# Fitting a nanobody to a bacterial PIN domain

The site on this bacterial PIN domain-containing protein posed a mixed chemical problem: charged and nonpolar side chains lay close together across helices and loops. Covering such a surface displaces water, a gain for nonpolar groups but a cost for any polar group left without a partner. Every structure and binding effect described here was predicted by computation, and none was measured.

Target sequence: MRLLLDTHVLLWVRIDSPQLPVAFREAIADPDNIKLVSSITLAEVAVKRAVGKLRAPDDFAAGLESIGLDHLAFDHRHARTLDRLPLLHRDPFDRMLVAQAISEDVPFLTVDQHCLAYDVRTL

Starting nanobody: QWQLVESGGGLVQAGGSLRLSCTASGFTFREASMGWYRQTAGNEREWVAFIFTSGRIRYADSVKGRFTISRDNAKNTVYLQMNSLKPEDTAVYYCAAGAEGEQDLSWGQGTPVTVSS

Folding the sequences together gives this model.
């Protein structure tokens, strides 16, 4: 099945962090699963690095393809879903990722309680 | 437009149980996601439990295994069964409803819950 990784889950995968929940690690390691990384995650990392709010390698985007992750572009269908989302919290990156997961009908791998307040599939 | 009326709050001993109810009017209940938030003094409201129009149910980590949300569409009522209550569950509990196409949640007036040790 196709899985959408939130930004923190992706960072934990990149650094092999023990913070990654076991269920997420097992799902990501399963070769039958397609692991998606959003263009919104790449934008979020770039924006937050520029203002000193996030540390990530300079080659962050390039390193993702080497570990078998597929890209998911943010498109018009995702934007329509975002327009219908309730304003439950104010992080625009999170809301865009949630909208993508809903629009694509895929599990959104996140531990963020603010994201879990949306009607989105998860593990 | 939407009117949400909570009931069932009160004072209860730690380890005890309480059942909150929220009755909704002024909209088509089946088309709304329904849930509960809570707020302690000086803090933002935090979500507790939601039952979505998809039928999906979700709980905050702090209440999983202790709280159960349910809805009765015939009575336009959502319930929160709170078991094994702890002093840290002390808060004002708010019923919340989210209709499709609405950006903001609708809120009840709140019902206080106090859990004494």
């Amino acid at each position: 099945m196709r899985l959408l990784l939130d930004t923190h889950v992706l960072l934990w995968v990149r650094i092999d962090s023990p913070q990654l929940p076991v269920a997420f690690r097992e799902a990501i390691a399963d070769p039958d699963n397609i692991k998606l990384v959003s263009s919104i995650t790449l934008a979020e990392v770039a924006v937050k690095r520029a203002v000193g709010k996030l540390r990530a390698p300079d080659d962050f985007a390039a390193g993702l393809e080497s570990i078998g992750l597929d890209h998911l572009a943010f498109d018009h269908r995702h934007a329509r879903t975002l327009d219908r989302l309730p304003l439950l919290h104010r992080d625009p990156f999170d809301r865009m990722l949630v909208a993508q997961a809903i629009s694509e009908d895929v599990p959104f791998l996140t531990v963020d309680q603010h994201c879990l307040a949306y009607d989105v599939r998860t593990l | 437009q939407w009117q949400l009326v909570e009931s069932g709050g009160g004072l209860v001993q730690a380890g005890g149980s309480l059942r909150l109810s929220c009755t909704a009017s002024g909209f088509t209940f089946r088309e709304a996601s329904m849930g509960w938030y809570r707020q302690t003094a000086g803090n933002e409201r935090e979500w507790v439990a939601f039952i979505f129009t998809s039928g999906r149910i979700r709980y905050a980590d702090s209440v999983k295994g202790r709280f159960t949300i349910s809805r009765d569409n015939a009575k336009n009522t959502v319930y929160l069964q709170m078991n094994s209550l702890k002093p840290e569950d002390t808060a004002v509990y708010y019923c919340a409803a989210g209709a499709e196409g609405e950006q903001d949640l609708s809120w009840g007036q709140g019902t206080p819950v106090t859990v004494s040790s």

Each candidate was made from, and compared with, the parent sequence, meaning the best design up to that point. All swaps were in the nanobody, whose binding loops are called CDRs. Numbering ran sequentially along each chain.

## 1. p.Glu100Phe

This CDR3 swap replaced an acid with an aromatic ring. The starting nanobody could not be placed reliably on the target, so Glu100 had no assignable partners. Checked in silico, the candidate looked like a wash. Its placement was also uncertain, leaving no contacts to interpret, and the parent sequence stood.

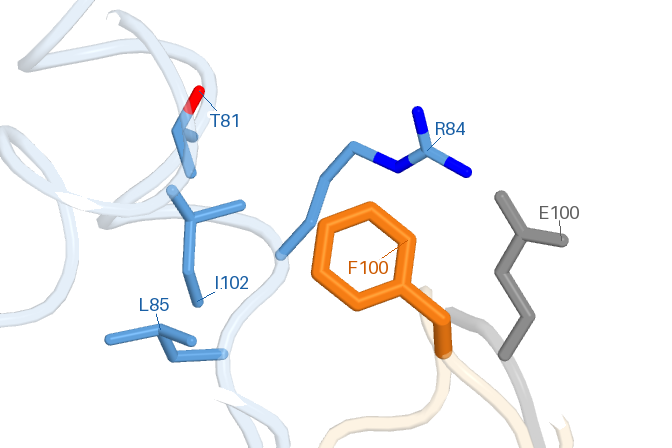
The p.Glu100Phe swap, old side chain in gray and new in orange, with target Thr81, Arg84, Leu85 and Ile102 in blue. The close-ups each come from a single predicted structure, whose polar contacts are dashed; the text goes by what most predictions agree on, which may be fewer bonds.

## 2. p.Phe50Leu

Phe50 in CDR2, also without assignable partners, became a smaller aliphatic residue. Binding was evaluated, and the swap was predicted to help greatly. The nanobody now took a defined position, with Leu50 resting against target Ala117. Leucine may have fitted a space too tight for the rigid ring. This candidate became the parent sequence.

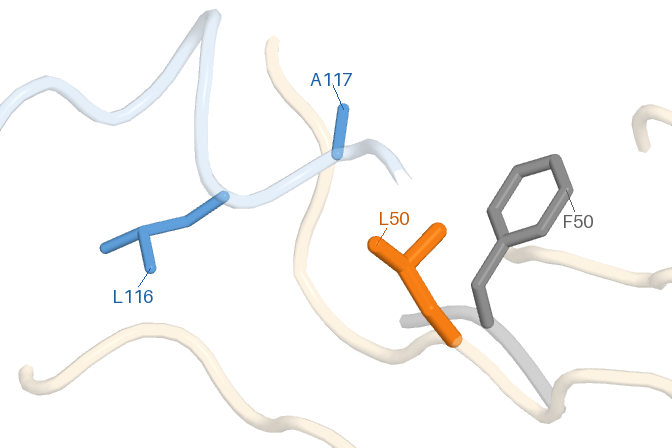
The p.Phe50Leu swap beside target Leu116 and Ala117.

## 3. p.Arg58Asn

Arg58 in CDR2 hydrogen-bonded to the backbone of target Leu116, Tyr118 and Val120, and lay against Leu116. The computed effect of this entry was strongly unfavorable for binding. Asn58 kept only the bond to Leu116, probably because a short amide could not span the carbonyls that arginine's long, multi-donor side chain reached.

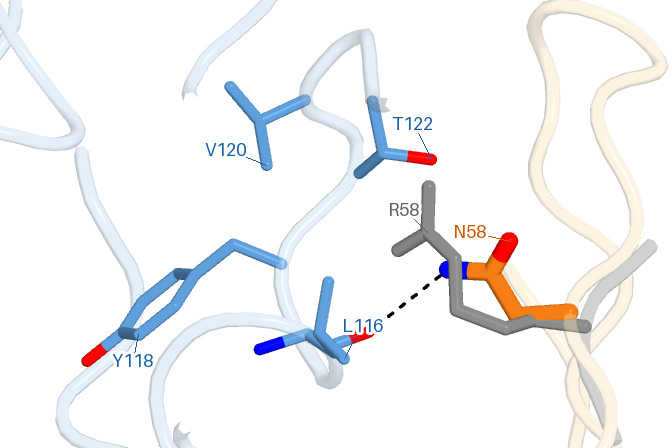
The p.Arg58Asn swap with target Leu116, Tyr118, Val120 and Thr122.

## 4. p.Ser54Asn/p.Arg56Val/p.Gly101Trp/p.Gln103Trp

In CDR2, Ser54 hydrogen-bonded to target Asp119, while Arg56 formed a salt bridge with that acid and leaned on target Arg121. In CDR3, Gly101 grazed target Arg84, and Gln103 paired backbone to backbone with target Leu87. On the target, these swaps were modelled as a probable major impairment. No reliable binding geometry remained. Disturbing both Asp119 partners while adding two bulky rings offered several possible causes.

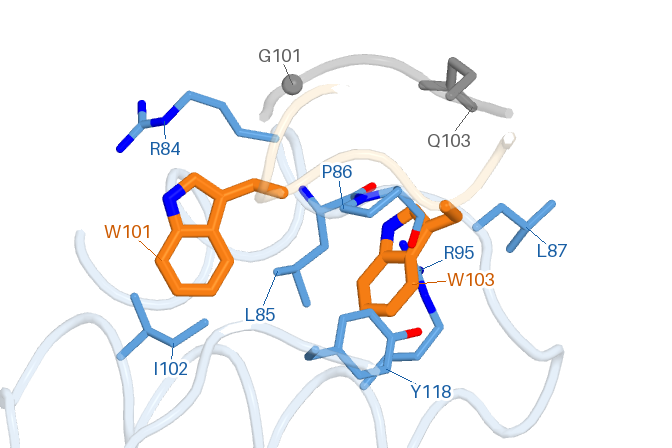
The p.Gln103Trp/p.Gly101Trp swaps laid onto the parent's pose, near target Arg84, Pro86 and Leu87.

## 5. p.Phe52Tyr

Phe52 in CDR2 lay across target Ala117, Tyr118 and Asp119. Given one added hydroxyl, the candidate was expected to fall far short of the parent sequence in binding. Tyr52 kept that packing and hydrogen-bonded to the backbone of target Leu116, Ala117 and Tyr118. Binder Trp47 gained contact with target Gln113, while binder Arg56 left target Arg121. The contacts did not readily explain the loss, though burying the hydroxyl may have cost more than its bonds repaid.

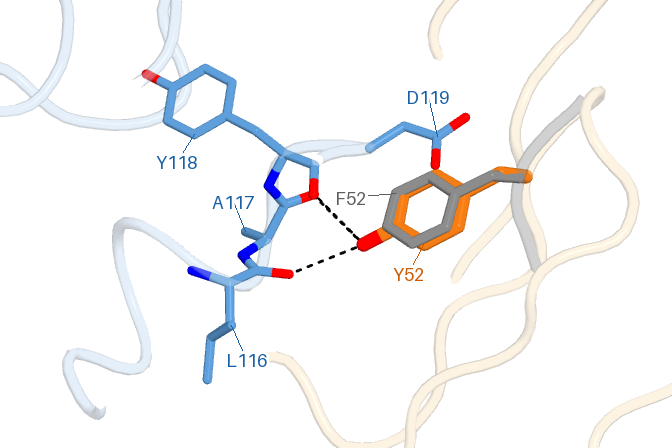
The p.Phe52Tyr swap with target Leu116 through Asp119.

## 6. p.Ser54His/p.Arg56Ile/p.Gly101Gln/p.Leu105Trp

Ser54 and Arg56 held target Asp119, Gly101 skimmed target Arg84, and Leu105 in CDR3 met target Leu88. With these swaps in place, predicted engagement was far worse than with the parent sequence. His54 only brushed Asp119, and Ile56 and Gln101 found no lasting partners. Trp105 covered target Pro86 and Leu88, and binder Glu44 hydrogen-bonded to target His114, but the losses at Asp119 plausibly outweighed those gains.

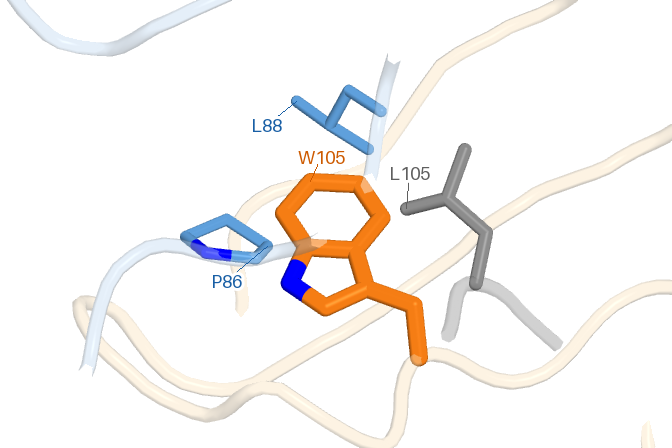
The p.Leu105Trp swap beside target Pro86 and Leu88.

## 7. p.Phe52Ser

The ring spanning target Ala117 to Asp119 was exchanged for a small polar side chain. Checked in silico, this looked like a severe downgrade. The nanobody no longer had a dependable placement, suggesting that the ring's broad nonpolar face had helped seat CDR2.

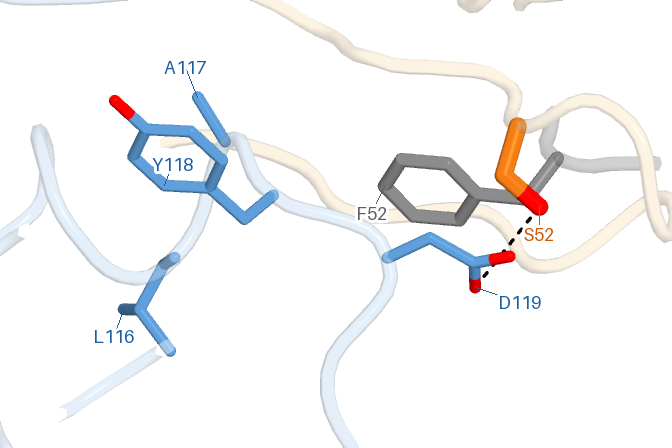
The p.Phe52Ser swap with target Leu116 through Asp119.

## 8. p.Leu50Val/p.Arg56His/p.Glu102Ala/p.Asp104Gly

Leu50 sat against target Ala117, and Arg56 paired with target Asp119. In CDR3, Glu102 grazed target Leu85 and Pro86, and Asp104 grazed target Leu87. When binding was computed, the swaps hurt it badly. Val50 lost steady contact, His56 made a hydrogen bond in place of the salt bridge, and Ala102 and Gly104 stayed peripheral. Valine may have been too short to reach Ala117, although its effect was not isolated.

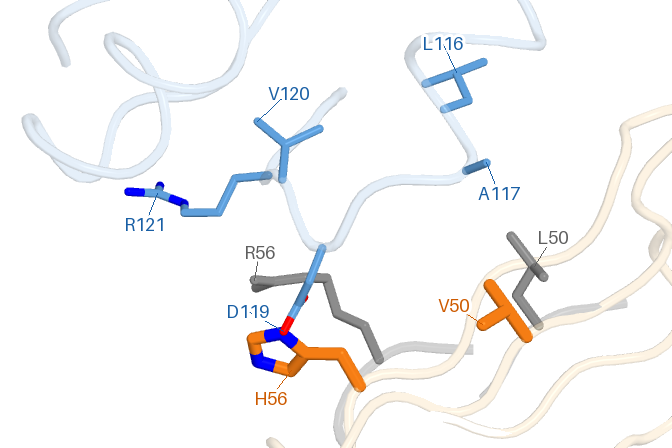
The p.Arg56His/p.Leu50Val swaps with target Ala117, Asp119 and Arg121.

## 9. p.Thr53Ile/p.Arg56Gln/p.Glu100Arg/p.Asp104Thr

Arg56 supplied the salt bridge, while Thr53 in CDR2, Glu100 and Asp104 lightly touched target Asp119, Arg84 and Leu87, respectively. This entry's predicted effect was about neutral for binding, and the parent sequence was retained. Gln56 hydrogen-bonded to target Asp119 and the backbone of target Val120, and binder Ser54 added a bond from its own backbone to Asp119. Ile53 remained marginal, and Arg100 and Thr104 had no steady partners. The new bonds may have compensated for the salt bridge.

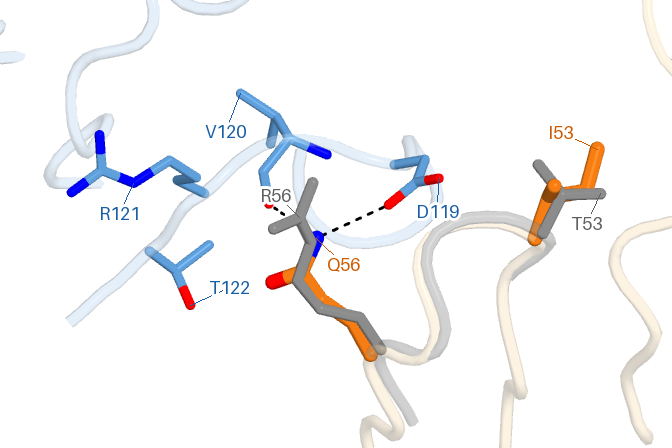
The p.Arg56Gln/p.Thr53Ile swaps with target Asp119 through Thr122.

## 10. p.Leu50Asp/p.Phe52Gly/p.Ser54Arg/p.Glu100Val

Leu50, Phe52 and Ser54 together covered target Ala117 to Asp119, and Glu100 skimmed target Arg84. On the target, the calculation pointed to a probable severe impairment. The complex had no trustworthy arrangement. Putting a charge at a nonpolar contact while removing the neighboring ring likely dismantled the CDR2 packing.

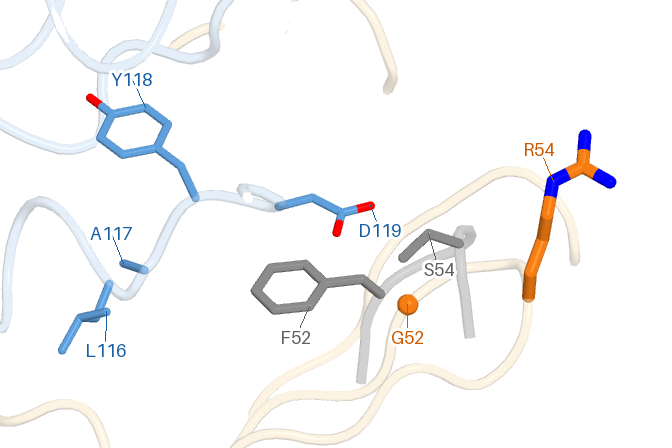
The p.Phe52Gly/p.Ser54Arg swaps laid onto the parent's pose, with target Leu116 through Asp119.

## 11. p.Gly101Met

Gly101, in glancing contact with target Arg84, received a long, flexible side chain. Given this swap, the candidate was expected to fall short of the parent sequence. Met101 still only grazed Arg84, so the contacts offered no explanation. The loop may have relied on glycine's backbone freedom.

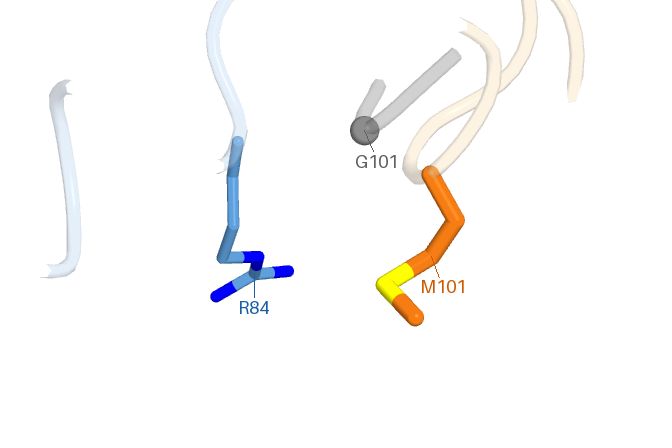
The p.Gly101Met swap beside target Arg84.

## 12. p.Glu102Arg

This swap reversed the charge of a residue at the fringe of target Leu85 and Pro86. With it in place, the modelled target was engaged about as well as by the parent sequence, which was kept. Arg102 merely brushed Pro86, suggesting that charge mattered little this far out.

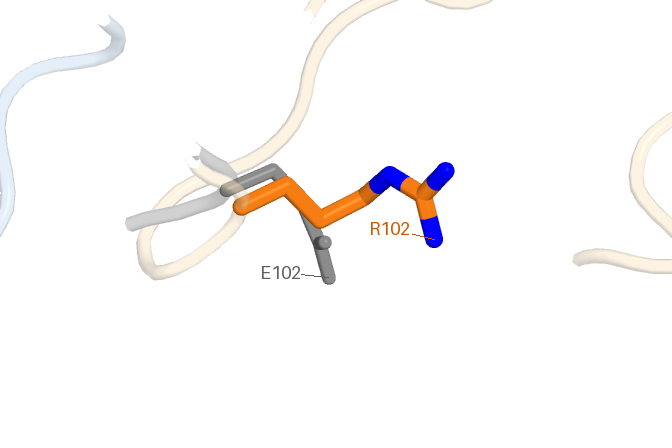
The p.Glu102Arg swap, with no target residue near enough to be drawn.

## 13. p.Arg56Gly/p.Glu100His/p.Gly101Asn/p.Asp104Glu

Arg56 engaged target Asp119 and Arg121, while the three CDR3 residues lightly touched target Arg84 or Leu87. Checked in silico, the set looked like a large downgrade. Gly56 had no lasting contact, and the CDR3 contacts stayed faint. Losing the Arg56 side chain was a likely cause, though replacing Gly101 could have contributed.

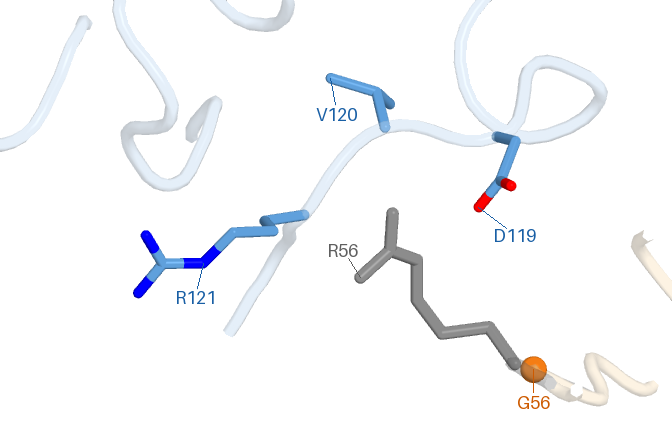
The p.Arg56Gly swap with target Asp119, Val120 and Arg121.

## 14. p.Gly101Trp

The glycine skirting target Arg84 became the largest aromatic residue. Binding was evaluated, and the swap was predicted to hurt it. Trp101 did settle against Arg84, but the added contact apparently failed to repay the loss of a small, flexible loop residue.

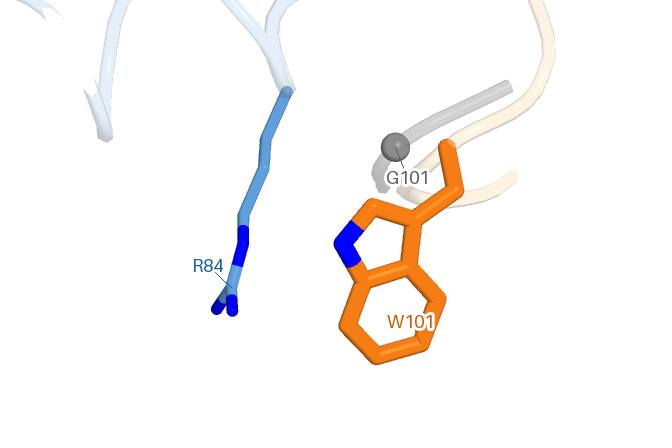
The p.Gly101Trp swap beside target Arg84.

## 15. p.Ser54His/p.Gly101Gln/p.Glu102Trp/p.Gln103Leu

Ser54 bonded to target Asp119 and the Gln103 backbone to target Leu87, while Gly101 and Glu102 skimmed target Arg84 to Pro86. The computed effect of this entry was strongly unfavorable. The candidate could not be positioned with confidence. Changes to Ser54 and Gly101 were plausible causes, but could not be separated from the others.

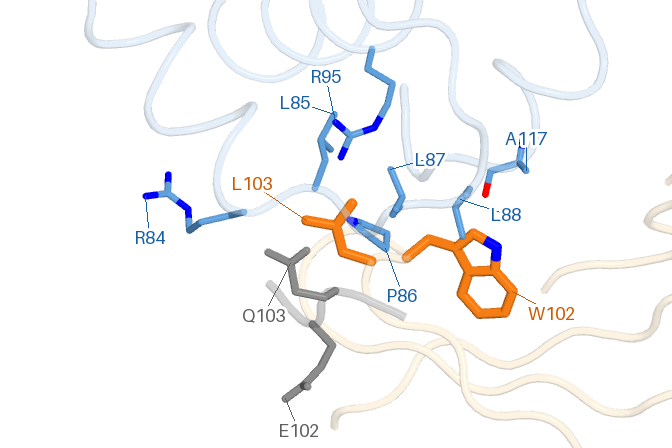
The p.Gln103Leu/p.Glu102Trp swaps laid onto the parent's pose, near target Arg84 through Leu88.

## 16. p.Gly101Thr/p.Gln103Tyr/p.Asp104Trp/p.Leu105Ile

Gly101 and Asp104 made only light contacts, the Gln103 backbone paired with target Leu87, and Leu105 rested on target Leu88. On the target, these swaps were modelled as a probable large impairment. No convincing placement survived, despite an unchanged CDR2. Added bulk and branching near the backbone may have distorted CDR3.

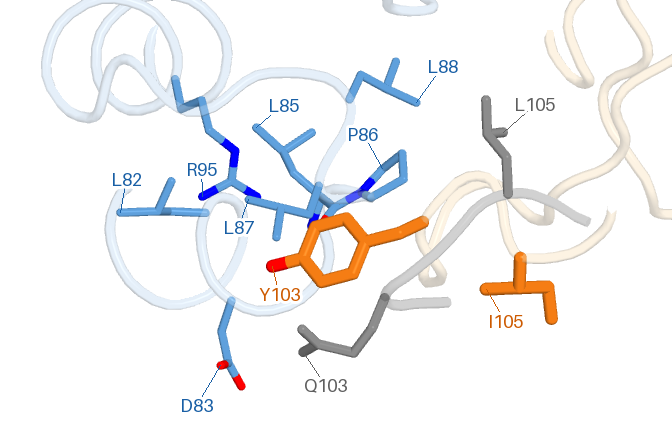
The p.Gln103Tyr/p.Leu105Ile swaps laid onto the parent's pose, near target Asp83, Pro86, Leu87 and Leu88.

## 17. p.Ser54Arg

The serine hydrogen-bonded to target Asp119 became a long, positively charged residue. Given this swap, binding was expected to fall below that of the parent sequence. Arg54 scarcely reached the acid and formed no salt bridge. The spacing probably suited a short hydroxyl, and opposite charge alone was no substitute.

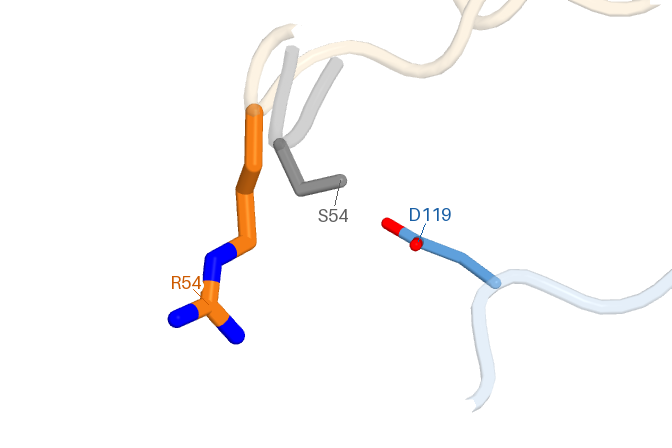
The p.Ser54Arg swap beside target Asp119.

## 18. p.Met34Leu/p.Gly98Ala/p.Glu102Arg/p.Leu105Val

Met34 in CDR1 and Gly98 in CDR3 had no steady target partners. Glu102 grazed target Leu85 and Pro86, and Leu105 met target Leu88. With these swaps in place, the target was predicted to be engaged better than by the parent sequence, and all four were carried forward.

Ala98 and Val105 both pressed against target Pro86, and Val105 retained Leu88. Leu34 stayed off the interface and Arg102 at its edge. Binder Glu44 gained a hydrogen bond to target His114, and binder Gln103 gained packing against target Asp83. Compact nonpolar groups may have fitted well around the proline ring, but no single swap could be credited.

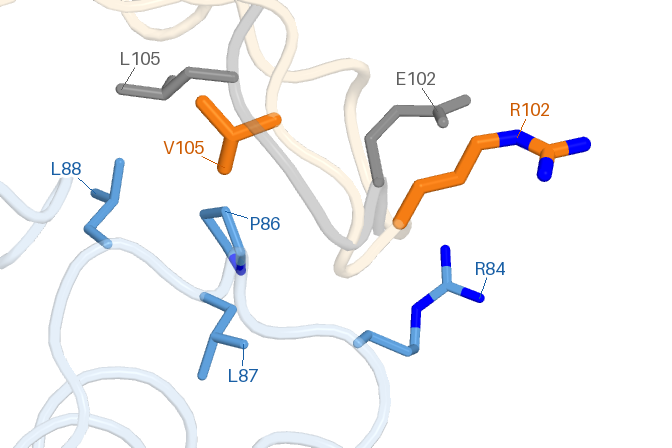
The p.Leu105Val/p.Glu102Arg swaps with target Arg84, Pro86, Leu87 and Leu88.

## The resulting design

Candidate 18 was the best overall, carrying p.Met34Leu/p.Phe50Leu/p.Gly98Ala/p.Glu102Arg/p.Leu105Val. It had a confidently modelled interface and was predicted to bind far better than the start.

Final sequence: QWQLVESGGGLVQAGGSLRLSCTASGFTFREASLGWYRQTAGNEREWVALIFTSGRIRYADSVKGRFTISRDNAKNTVYLQMNSLKPEDTAVYYCAAAAEGRQDVSWGQGTPVTVSS

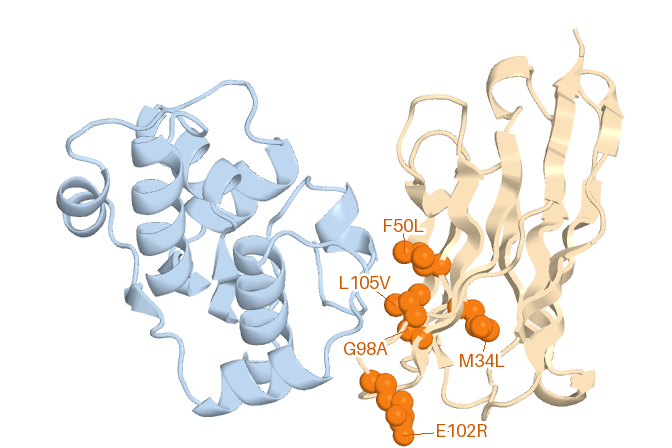
The whole final complex, with the target pale blue, the binder pale orange and side chains differing from the start as orange spheres.

## What this target wanted from a binder

The predictions favored a CDR2 closely matched to target Leu116 through Arg121. That meant leucine at binder position 50 against Ala117, a plain phenyl ring at 52, and arginine at 58 to bond with the target backbone. Target Asp119 was best served by a small serine at 54 and a long hydrogen-bond donor at 56, either arginine or, in one combination, glutamine.

In CDR3, they favored glycine at 101 and, as part of a group of swaps, compact nonpolar residues at 98 and 105 around target Pro86 and Leu88. Gln103 tied this loop to target Asp83 and Leu87, while framework Glu44 and Trp47 met the target helix around Gln113 and His114, though none of the three was tested alone. Position 102 tolerated either charge.

The predictions argued against shrinking or hydroxylating Phe52, shortening Arg58, stripping the polar group from 56, and adding bulk at 54 or 101. Extra contacts alone did not ensure better predicted binding; the favored side chains were those whose size and polarity suited their place.